The starting design was a 116-residue nanobody (VHH) directed at a bacterial metalloregulator, a transcription factor of the ArsR/SmtB family. All structures and binding effects described here were computed, and none is an experimental finding.

Target sequence: MKLLIEQLLDMLKALSDKTRFRIFWILQKADAELCVCEIIDALDENQYNVSRHLKILKFSGLVKERKQGKFVYYSISRAGTKVYQALLDMVSSISDKQLPYDAYRLKQRLARRVNGRCVIGMH

Starting nanobody: EVQLQASGGGLVQAGGSLRLSCAASRSDLSGRMRGWYRQAPGKQRELVASITSNGLTIYPDSVKGRFAISRDNAENTVYLQMNSLKPEDTAVYYCNTSSYGDGQFWGQGTQVTVSS

The predicted pose of the binder on its target:
């Protein structure tokens, strides 16, 4: 069993990296599941770096993972604690103007969805 | 269970306009990502417009500048304003809502037919 302060510190450590912050930011911006290829394209980053960072975010409790067929999806975990909500509010206060290319690429990638689902291979 | 009610379809001449609406039966859908998809015969449902909980709007190039998605103050109803309609816009239009890991909920379609 982990104390609330330790959970908070794990989440703060996970968010202290620019790439992981950008991943969490686009996930809260979409407020929906994103597949790994959508995240890669939104950040314009290489696949194995994004995958490594996603595992760190998952282990911190900031994001959830869901596998469906050949796709792996991530979303904000929406943990029910006050500390999680405070972190989410803090991240969401960062406007699109601070991450304009991430915001733009996210919009472009989501526009390609078919049947509400991710399309493979768009990077 | 989520019920989505789509309306506003019909027959219209090319160059005309239609406004689609999609009302959610449950108030707990407020703030979820909402979208419009269309399906022509023999094709998959393709995105037409969506709006995120934070107000980000998303359009494919095929409709950008002609279609506009919006939602009401209560966020229970989303609208799709379709202007400068073309025969290739002819399709059944579906609205959906995304959830956190629960998958998607889809409404009944509404037919849009654009005659030349």
């Amino acid at each position: 069993m982990k104390l609330l302060i330790e959970q908070l510190l794990d989440m703060l450590k996970a968010l202290s990296d620019k790439t992981r912050f950008r991943i969490f930011w686009i996930l809260q911006k979409a407020d929906a599941e994103l597949c790994v290829c959508e995240i890669i394209d939104a950040l314009d980053e290489n696949q194995y770096n994004v995958s490594r960072h996603l595992k760190i975010l998952k282990f911190s409790g900031l994001v959830k993972e869901r596998k469906q067929g050949k796709f792996v999806y991530y979303s904000i975990s929406r943990a029910g604690t006050k500390v999680y909500q405070a972190l989410l509010d803090m991240v969401s206060s960062i406007s699109d103007k601070q991450l304009p290319y991430d915001a733009y690429r996210l919009k472009q990638r989501l526009a390609r969805r078919v049947n509400g689902r991710c399309v493979i291979g768009m990077h | 269970e989520v019920q989505l009610q789509a309306s506003g379809g019909g027959l219209v001449q090319a160059g005309g306009s239609l406004r689609l609406s999609c009302a959610a039966s449950r108030s707990d859908l407020s703030g979820r990502m909402r979208g419009w998809y269309r399906q022509a015969p023999g094709k998959q449902r393709e995105l037409v417009a969506s709006i995120t909980s934070n107000g980000l709007t998303i359009y494919p190039d095929s409709v950008k500048g002609r279609f506009a998605i919006s939602r009401d103050n209560a966020e229970n109803t989303v609208y799709l304003q379709m202007n400068s309609l073309k025969p290739e816009d002819t399709a059944v239009y579906y609205c959906n809502t995304s959830s956190y890991g629960d998958g998607q909920f889809w409404g009944q379609g509404t037919q849009v037919t654009v005659s030349s």

Residues are numbered sequentially along each chain, without an antibody numbering scheme. The nanobody's framework residues Tyr37, Gln44, Arg45, Leu47 and Trp106 lay against target Ala111 and the loop from Val114 to Gly116. In CDR2, Thr52, Ser53 and Asn54 met target Gln28, Ala30 and Asp31, while Leu56 and Ile58 rested on the helix bearing target Lys107. In CDR3, Tyr100 reached target Asp31 and Arg78, and Gln104 hydrogen-bonded to the backbone of target Asn115. Each variant was made from the best design so far, called the reference, and compared with it.

The variant G31D+T52Y+Y59F+Q104G was predicted to bind more loosely than the reference. No reliable complex emerged, so its new contacts were unknown. Glycine removed the side chain of binder Gln104, the aspartate brought negative charge near target Asp31, and tyrosine may have crowded target Ala30. The four effects could not be separated, and the starting design was kept.

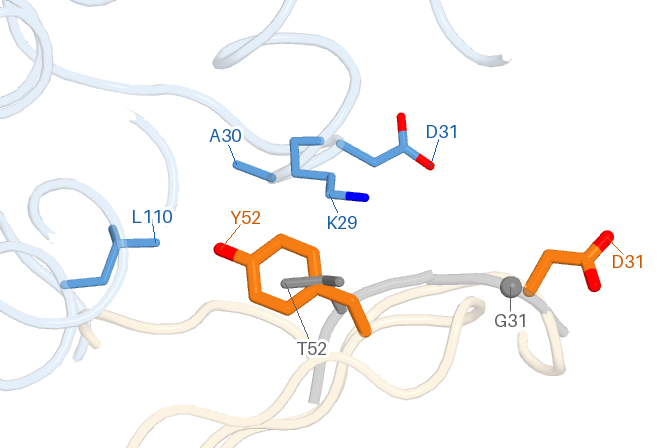
T52Y and G31D overlaid on the reference complex near target Lys29, Ala30 and Asp31, with old side chains gray, new ones orange and target residues blue. Throughout, dashed lines are the polar contacts of just the one model drawn; the text follows the consensus of the predictions, so the two can differ.

Relative to the reference, S30R+T57W+S98E strengthened the modelled association, and it became the new reference. Binder Glu98 lay against target Ala32, which the shorter serine had only grazed. Binder Arg30 found no stable partner, and Trp57 merely brushed target Lys107. Elsewhere, binder Asn54 gained contact with target Lys29 and Leu56 with target Leu106, while Gln104 lost its bond to target Asn115. A small resettling of the interface may have contributed.

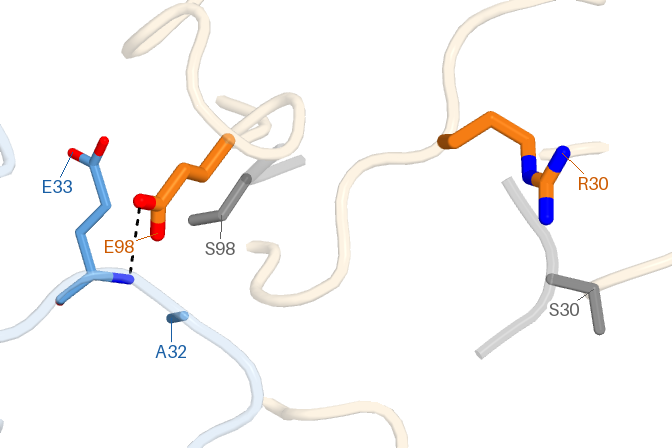
S98E and S30R, shown with target Ala32 and Glu33.

When N54D was applied, the predicted binding weakened sharply, and the substitution was dropped. Binder Asn54 had hydrogen-bonded to target Gln28 and Lys29; with aspartate, the model could not place the nanobody with confidence. The two side chains are almost the same size, but aspartate lacks the amide hydrogen donor and is charged. A carboxylate probably sat badly among backbone carbonyls and near target Asp31.

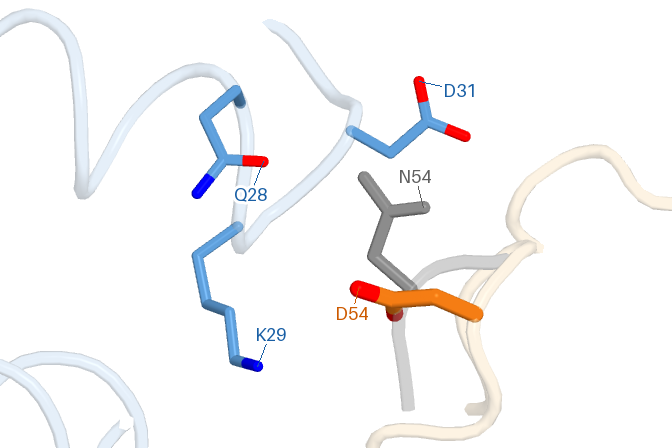
N54D beside target Gln28, Lys29 and Asp31.

M33Y+T52E+Q104D gave what was likely a much poorer binder, with no well-defined complex, and was set aside. Binder Met33 had touched target Ala32, while Thr52 and Gln104 had donated or accepted hydrogen bonds at the backbone of target Lys29 and Gly116, respectively. Acids may have suited these backbone sites poorly, although the bulk of Tyr33 could also have been responsible.

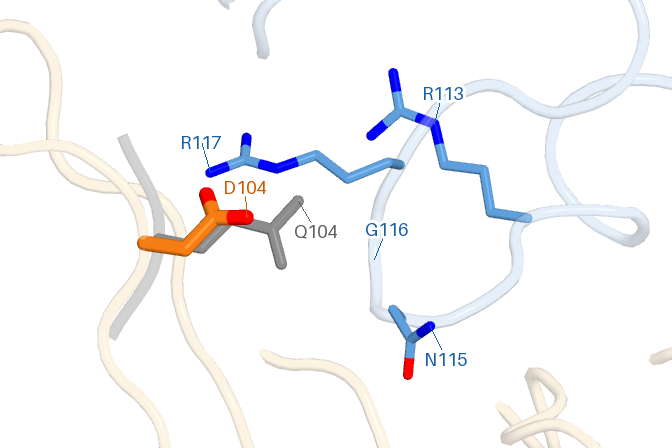
Q104D overlaid on the reference complex, with target Arg113, Asn115, Gly116 and Arg117.

Compared with the reference, R32G+L56F+I58V+D102G produced tighter computed binding, and all four substitutions were carried forward. Binder Phe56 covered target Lys29, Leu106 and Lys107 as leucine had, and Val58 kept isoleucine's contacts with target Lys107, Leu110 and Ala111. The broader ring may have fitted better over leucine and the hydrocarbon stems of the lysines. The two glycines replaced residues with no lasting contacts: Gly32 grazed target Asp31, and the Gly102 backbone bonded to target Arg117. Binder Thr52 and Asn54 lost their bonds to target Lys29, and no single substitution could be credited.

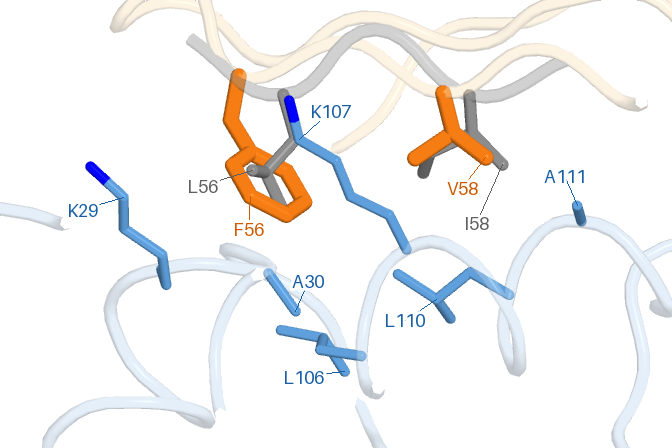
L56F and I58V with target Lys29, Leu106, Lys107, Leu110 and Ala111.

According to the model, M33R probably enhanced recognition of the target, and it joined the reference. Methionine had made only packing contacts, with target Ala30 and Ala32. Binder Arg33 still lay against Ala32, reached target Leu110 and hydrogen-bonded to the Ala30 backbone. Arginine thus appeared to offer both a long stem for packing and a donor for a carbonyl, enough to outweigh the nearby positive charge of target Arg113.

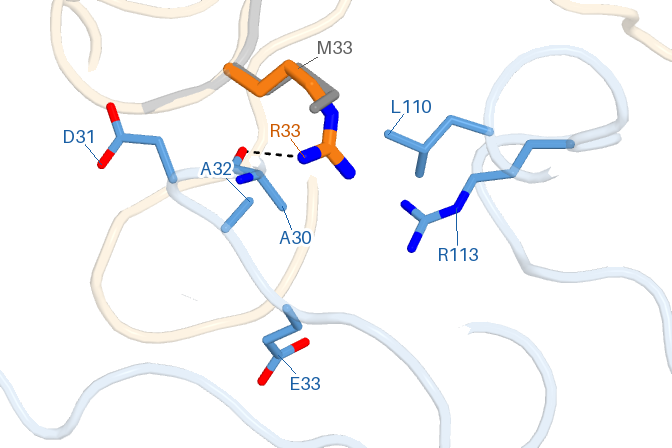
M33R among target Ala30, Asp31, Ala32, Glu33, Leu110 and Arg113.

The variant G32R+T52G+N54Y+W57T was predicted to bind far more loosely and was discarded. It yielded no trustworthy complex. Binder Thr52 had rested on target Asp31, but the other three positions had made little or no contact, so lost interactions explained little. Arg32 and Thr57 had both been accommodated in the starting design, leaving the large Tyr54 as one possible cause.

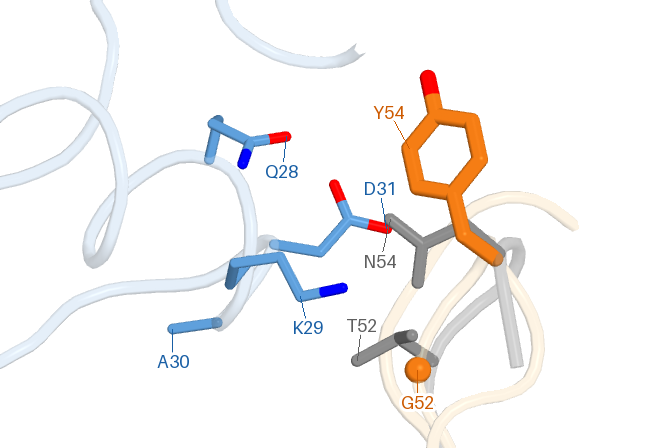
N54Y and T52G overlaid on the reference complex, beside target Gln28 to Asp31.

Relative to the reference, G31I+W57E+Y100S strengthened the predicted association and was adopted. Binder Tyr100 had leaned on target Arg78, whereas Ser100 hydrogen-bonded to it. Binder Arg30, previously unengaged, now also lay against Arg78 despite their like charges and formed a salt bridge with target Asp31. Removing the ring may have made room for it. Binder Ile31 had no persistent contact, and Glu57 only skimmed target Lys107.

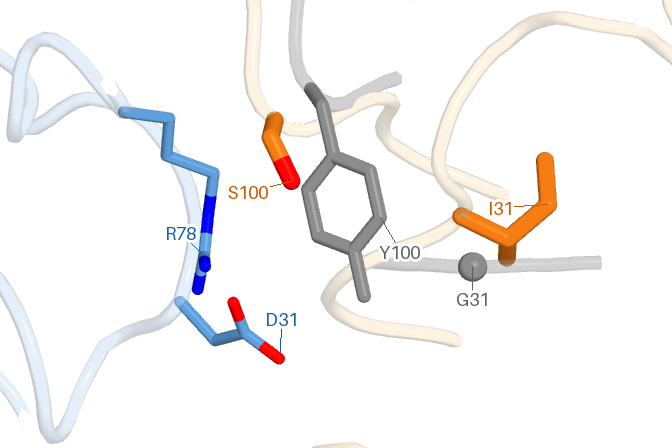
Y100S and G31I, shown with target Asp31 and Arg78.

With R30G+E57K+V58Y, binding was expected to weaken greatly, and the reference stood. Although no dependable structure was obtained, each substitution had a plausible cost. Glycine removed the salt bridge from binder Arg30 to target Asp31, lysine placed a positive charge near target Lys107, and tyrosine was probably large for the space that Val58 filled against target Leu110 and Ala111.

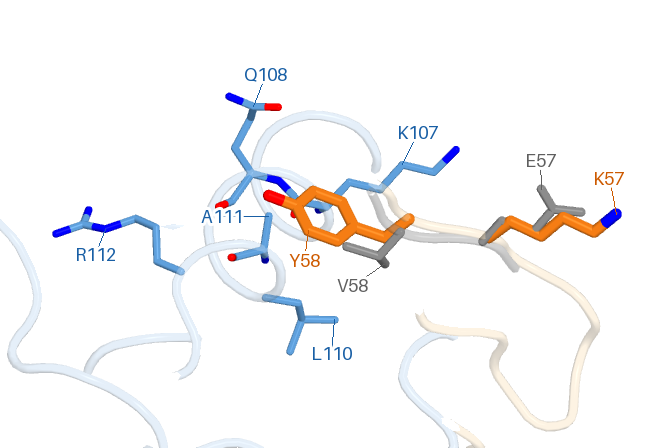
V58Y and E57K overlaid on the reference complex, with target Lys107, Gln108, Leu110, Ala111 and Arg112.

G32R+F56R+E98F+G102L likely made a much poorer binder and was not retained. The model found no convincing arrangement of the two chains. Arginine at binder position 56 exchanged a hydrophobic ring for a positive charge between target Lys29 and Lys107. Phenylalanine also removed a salt bridge that binder Glu98 made with target Arg113 in this reference, and both glycines acquired large side chains close to the target.

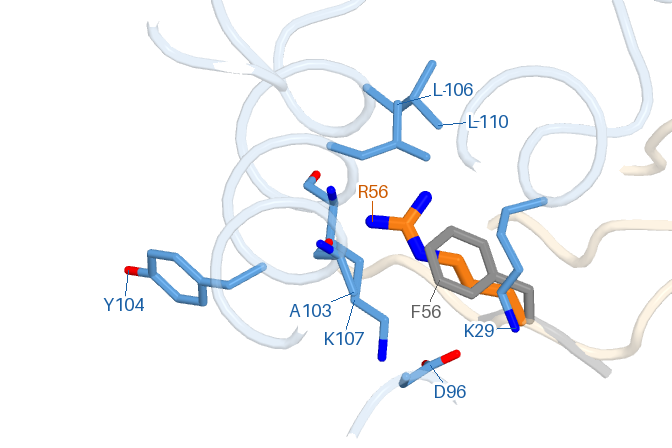
F56R overlaid on the reference complex, near target Lys29, Ala103, Leu106 and Lys107.

Against the same reference, T52Y+F56K+G101Y produced far looser computed binding, again without a settled complex, and was rejected. Lysine, like arginine before it, put a cation at binder position 56 beside two target lysines, which suggested repulsion. Crowding was also possible, since tyrosines replaced binder Thr52, next to target Asp31, and Gly101, which had grazed target Glu33 and Lys64.

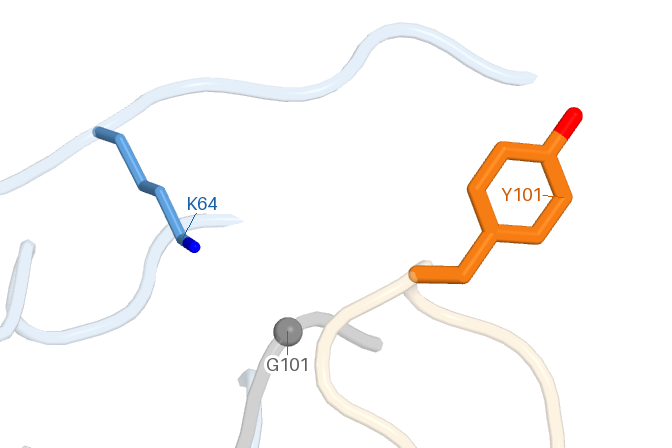
G101Y overlaid on the reference complex, beside target Lys64.

In the model, R34M+T52G probably improved recognition, and this variant became the reference. Neither arginine nor methionine at binder position 34 held a contact, and Gly52 touched target Asp31 less than threonine had. The gains lay among their neighbours: binder Arg33 bonded to the backbone of target Lys29, Ser53 added a backbone bond to target Asp31, and Asn54 bonded to the backbone of target Gln28. Arg33 also left target Leu110 and Arg113. Glycine may have let the loops settle closer, though Met34 could have contributed. T52G had earlier appeared in a much weaker variant, showing how little a group's result reveals about one member.

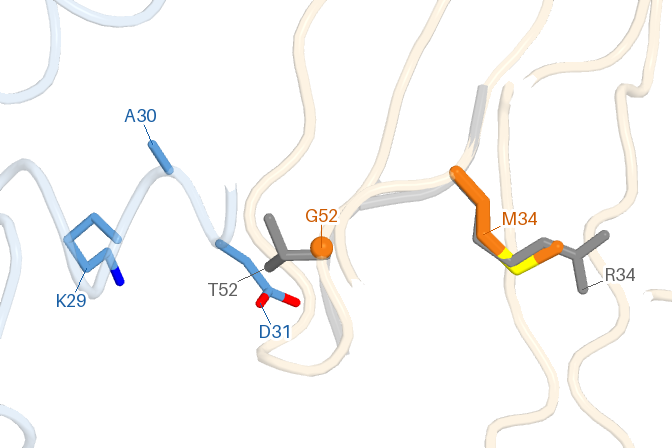
T52G and R34M, shown with target Lys29, Ala30 and Asp31.

The variant G52D was predicted to bind much more loosely, and glycine was retained. No credible complex was found. Binder Gly52 had sat just beside target Asp31, so aspartate presumably added both bulk and a repelling charge. This echoed the result at position 54.

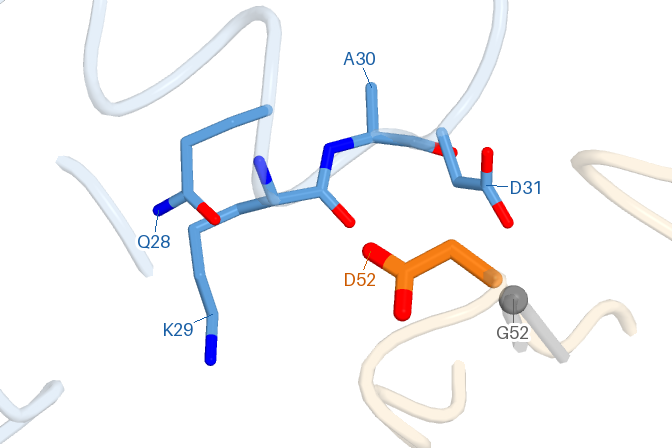
G52D overlaid on the reference complex, next to target Gln28 to Asp31.

Relative to the reference, S53T+F56Y+E98T weakened the modelled association and was not carried forward. Binder Thr53 preserved serine's bonds to target Asp31, and Tyr56 kept most of the ring's packing while bonding to the backbone of target Ala103. Thr98, however, lost glutamate's contacts with target Ala32 and Glu33, and binder Arg33 lost its bond to target Lys29. These losses may have outweighed the added hydrogen bond.

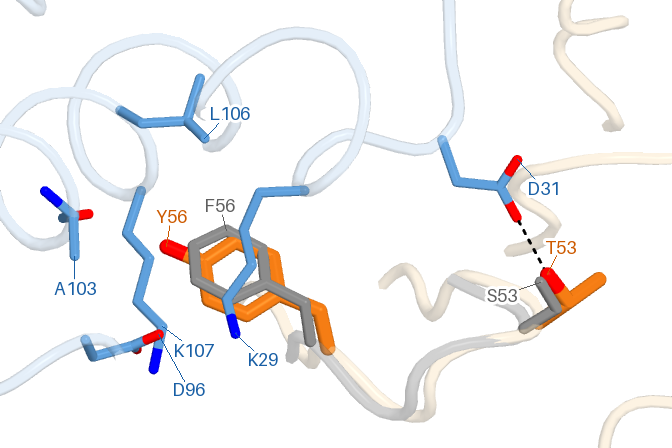
F56Y and S53T with target Lys29, Asp31, Ala103, Leu106 and Lys107.

When R30N+R33N+S100Q+Q104T was applied, the expected binding fell steeply, and the reference was unchanged. The complex could not be modelled reliably. Asparagine lacks the reach and charge with which binder Arg30 had engaged target Asp31 and Arg33 the backbone of target Lys29 and Ala30. The other substitutions altered residues that bonded to target Lys64 and Gly116, so the cause remained uncertain.

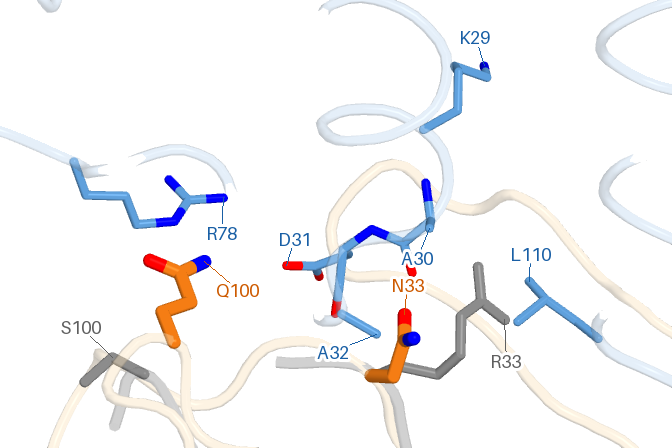
R33N and S100Q overlaid on the reference complex, with target Lys29 to Ala32 and Arg78.

R30H+N54S+E98V gave a binder predicted to be on par with the reference, which was kept. Binder His30 replaced the salt bridge with hydrogen bonds to target Asp31 and Arg78. Val98 still touched target Ala32, without placing a negative charge beside target Glu33. Ser54 gave up asparagine's bonds to target Gln28 and Lys29. Those bonds therefore seemed dispensable here, suggesting that N54D had suffered more from its charge than from a missing donor.

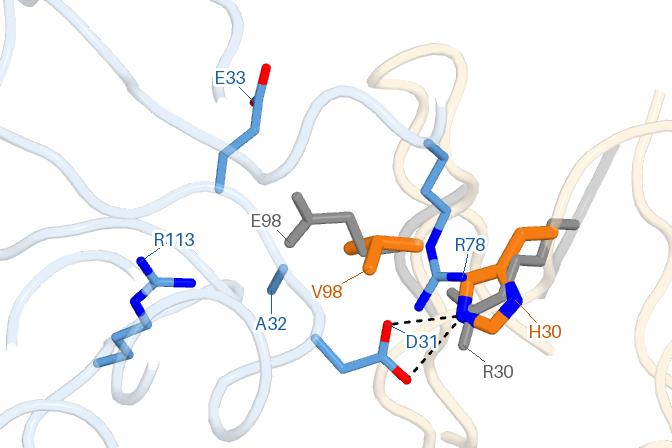
R30H and E98V with target Asp31, Ala32, Glu33, Arg78 and Arg113.

Compared with the reference, R30P+G32S+V58L+S100T produced much looser predicted binding and was discarded. Binder Pro30 lost arginine's contacts with target Asp31 and Arg78, and Leu58 no longer met target Ala111. Ser32 gained a bond to the Asp31 backbone, while Thr100 rested on Arg78 in place of serine's bond to target Lys64. Binder Arg33, Tyr37 and Arg45 also lost interactions, suggesting a disturbance that extended to the framework.

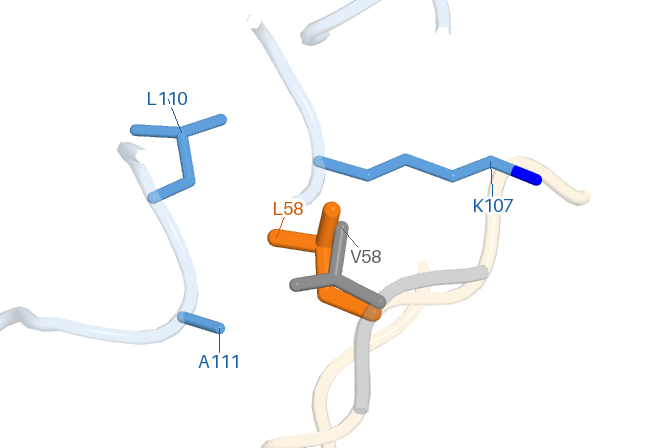
V58L against target Lys107, Leu110 and Ala111.

The best design overall was therefore the reference established by R34M+T52G. It carried S30R+G31I+R32G+M33R+R34M+T52G+L56F+T57E+I58V+S98E+Y100S+D102G, had a confidently modelled interface, and was predicted to bind far better than the starting design.

Final nanobody: EVQLQASGGGLVQAGGSLRLSCAASRSDLRIGRMGWYRQAPGKQRELVASIGSNGFEVYPDSVKGRFAISRDNAENTVYLQMNSLKPEDTAVYYCNTESSGGGQFWGQGTQVTVSS

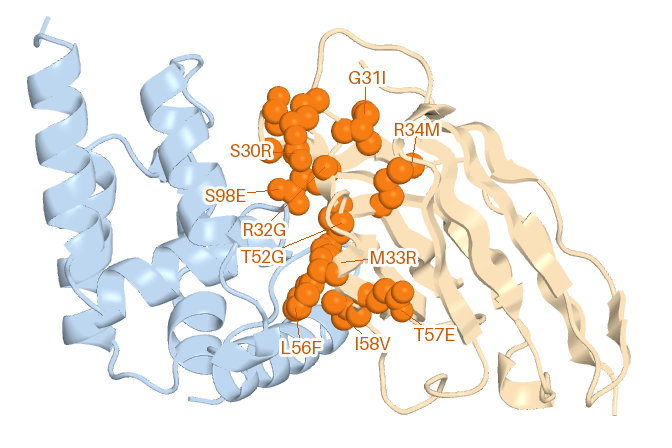
The final complex, with the target pale blue, the binder pale orange and side chains that differ from the start as orange spheres.

The predictions favored a binder that offered hydrogen-bond donors to the target segment from Gln28 to Asp31. Arginine at binder position 33 had the clearest individual support. It was accompanied by arginine or possibly histidine at 30, glycine at 52, serine at 53 and a small, neutral polar residue at 54. On the target helix from Ala103 to Ala111, the favored residues were hydrophobic: phenylalanine at binder position 56 and a compact, branched valine at 58. In CDR3, the better designs had a residue at 98 that reached target Ala32, serine at 100 and glycine at 102. Gln104 and framework Tyr37, Gln44, Arg45, Leu47 and Trp106 held target Ala111 and the loop from Arg113 to Gly116.

The predictions argued most directly against aspartate at binder position 52 or 54. With less certainty, because the substitutions came in groups, they also disfavored positive charge at 56, bulky aromatics at 52, 54 or 58, and residues at 30 that could not reach target Asp31.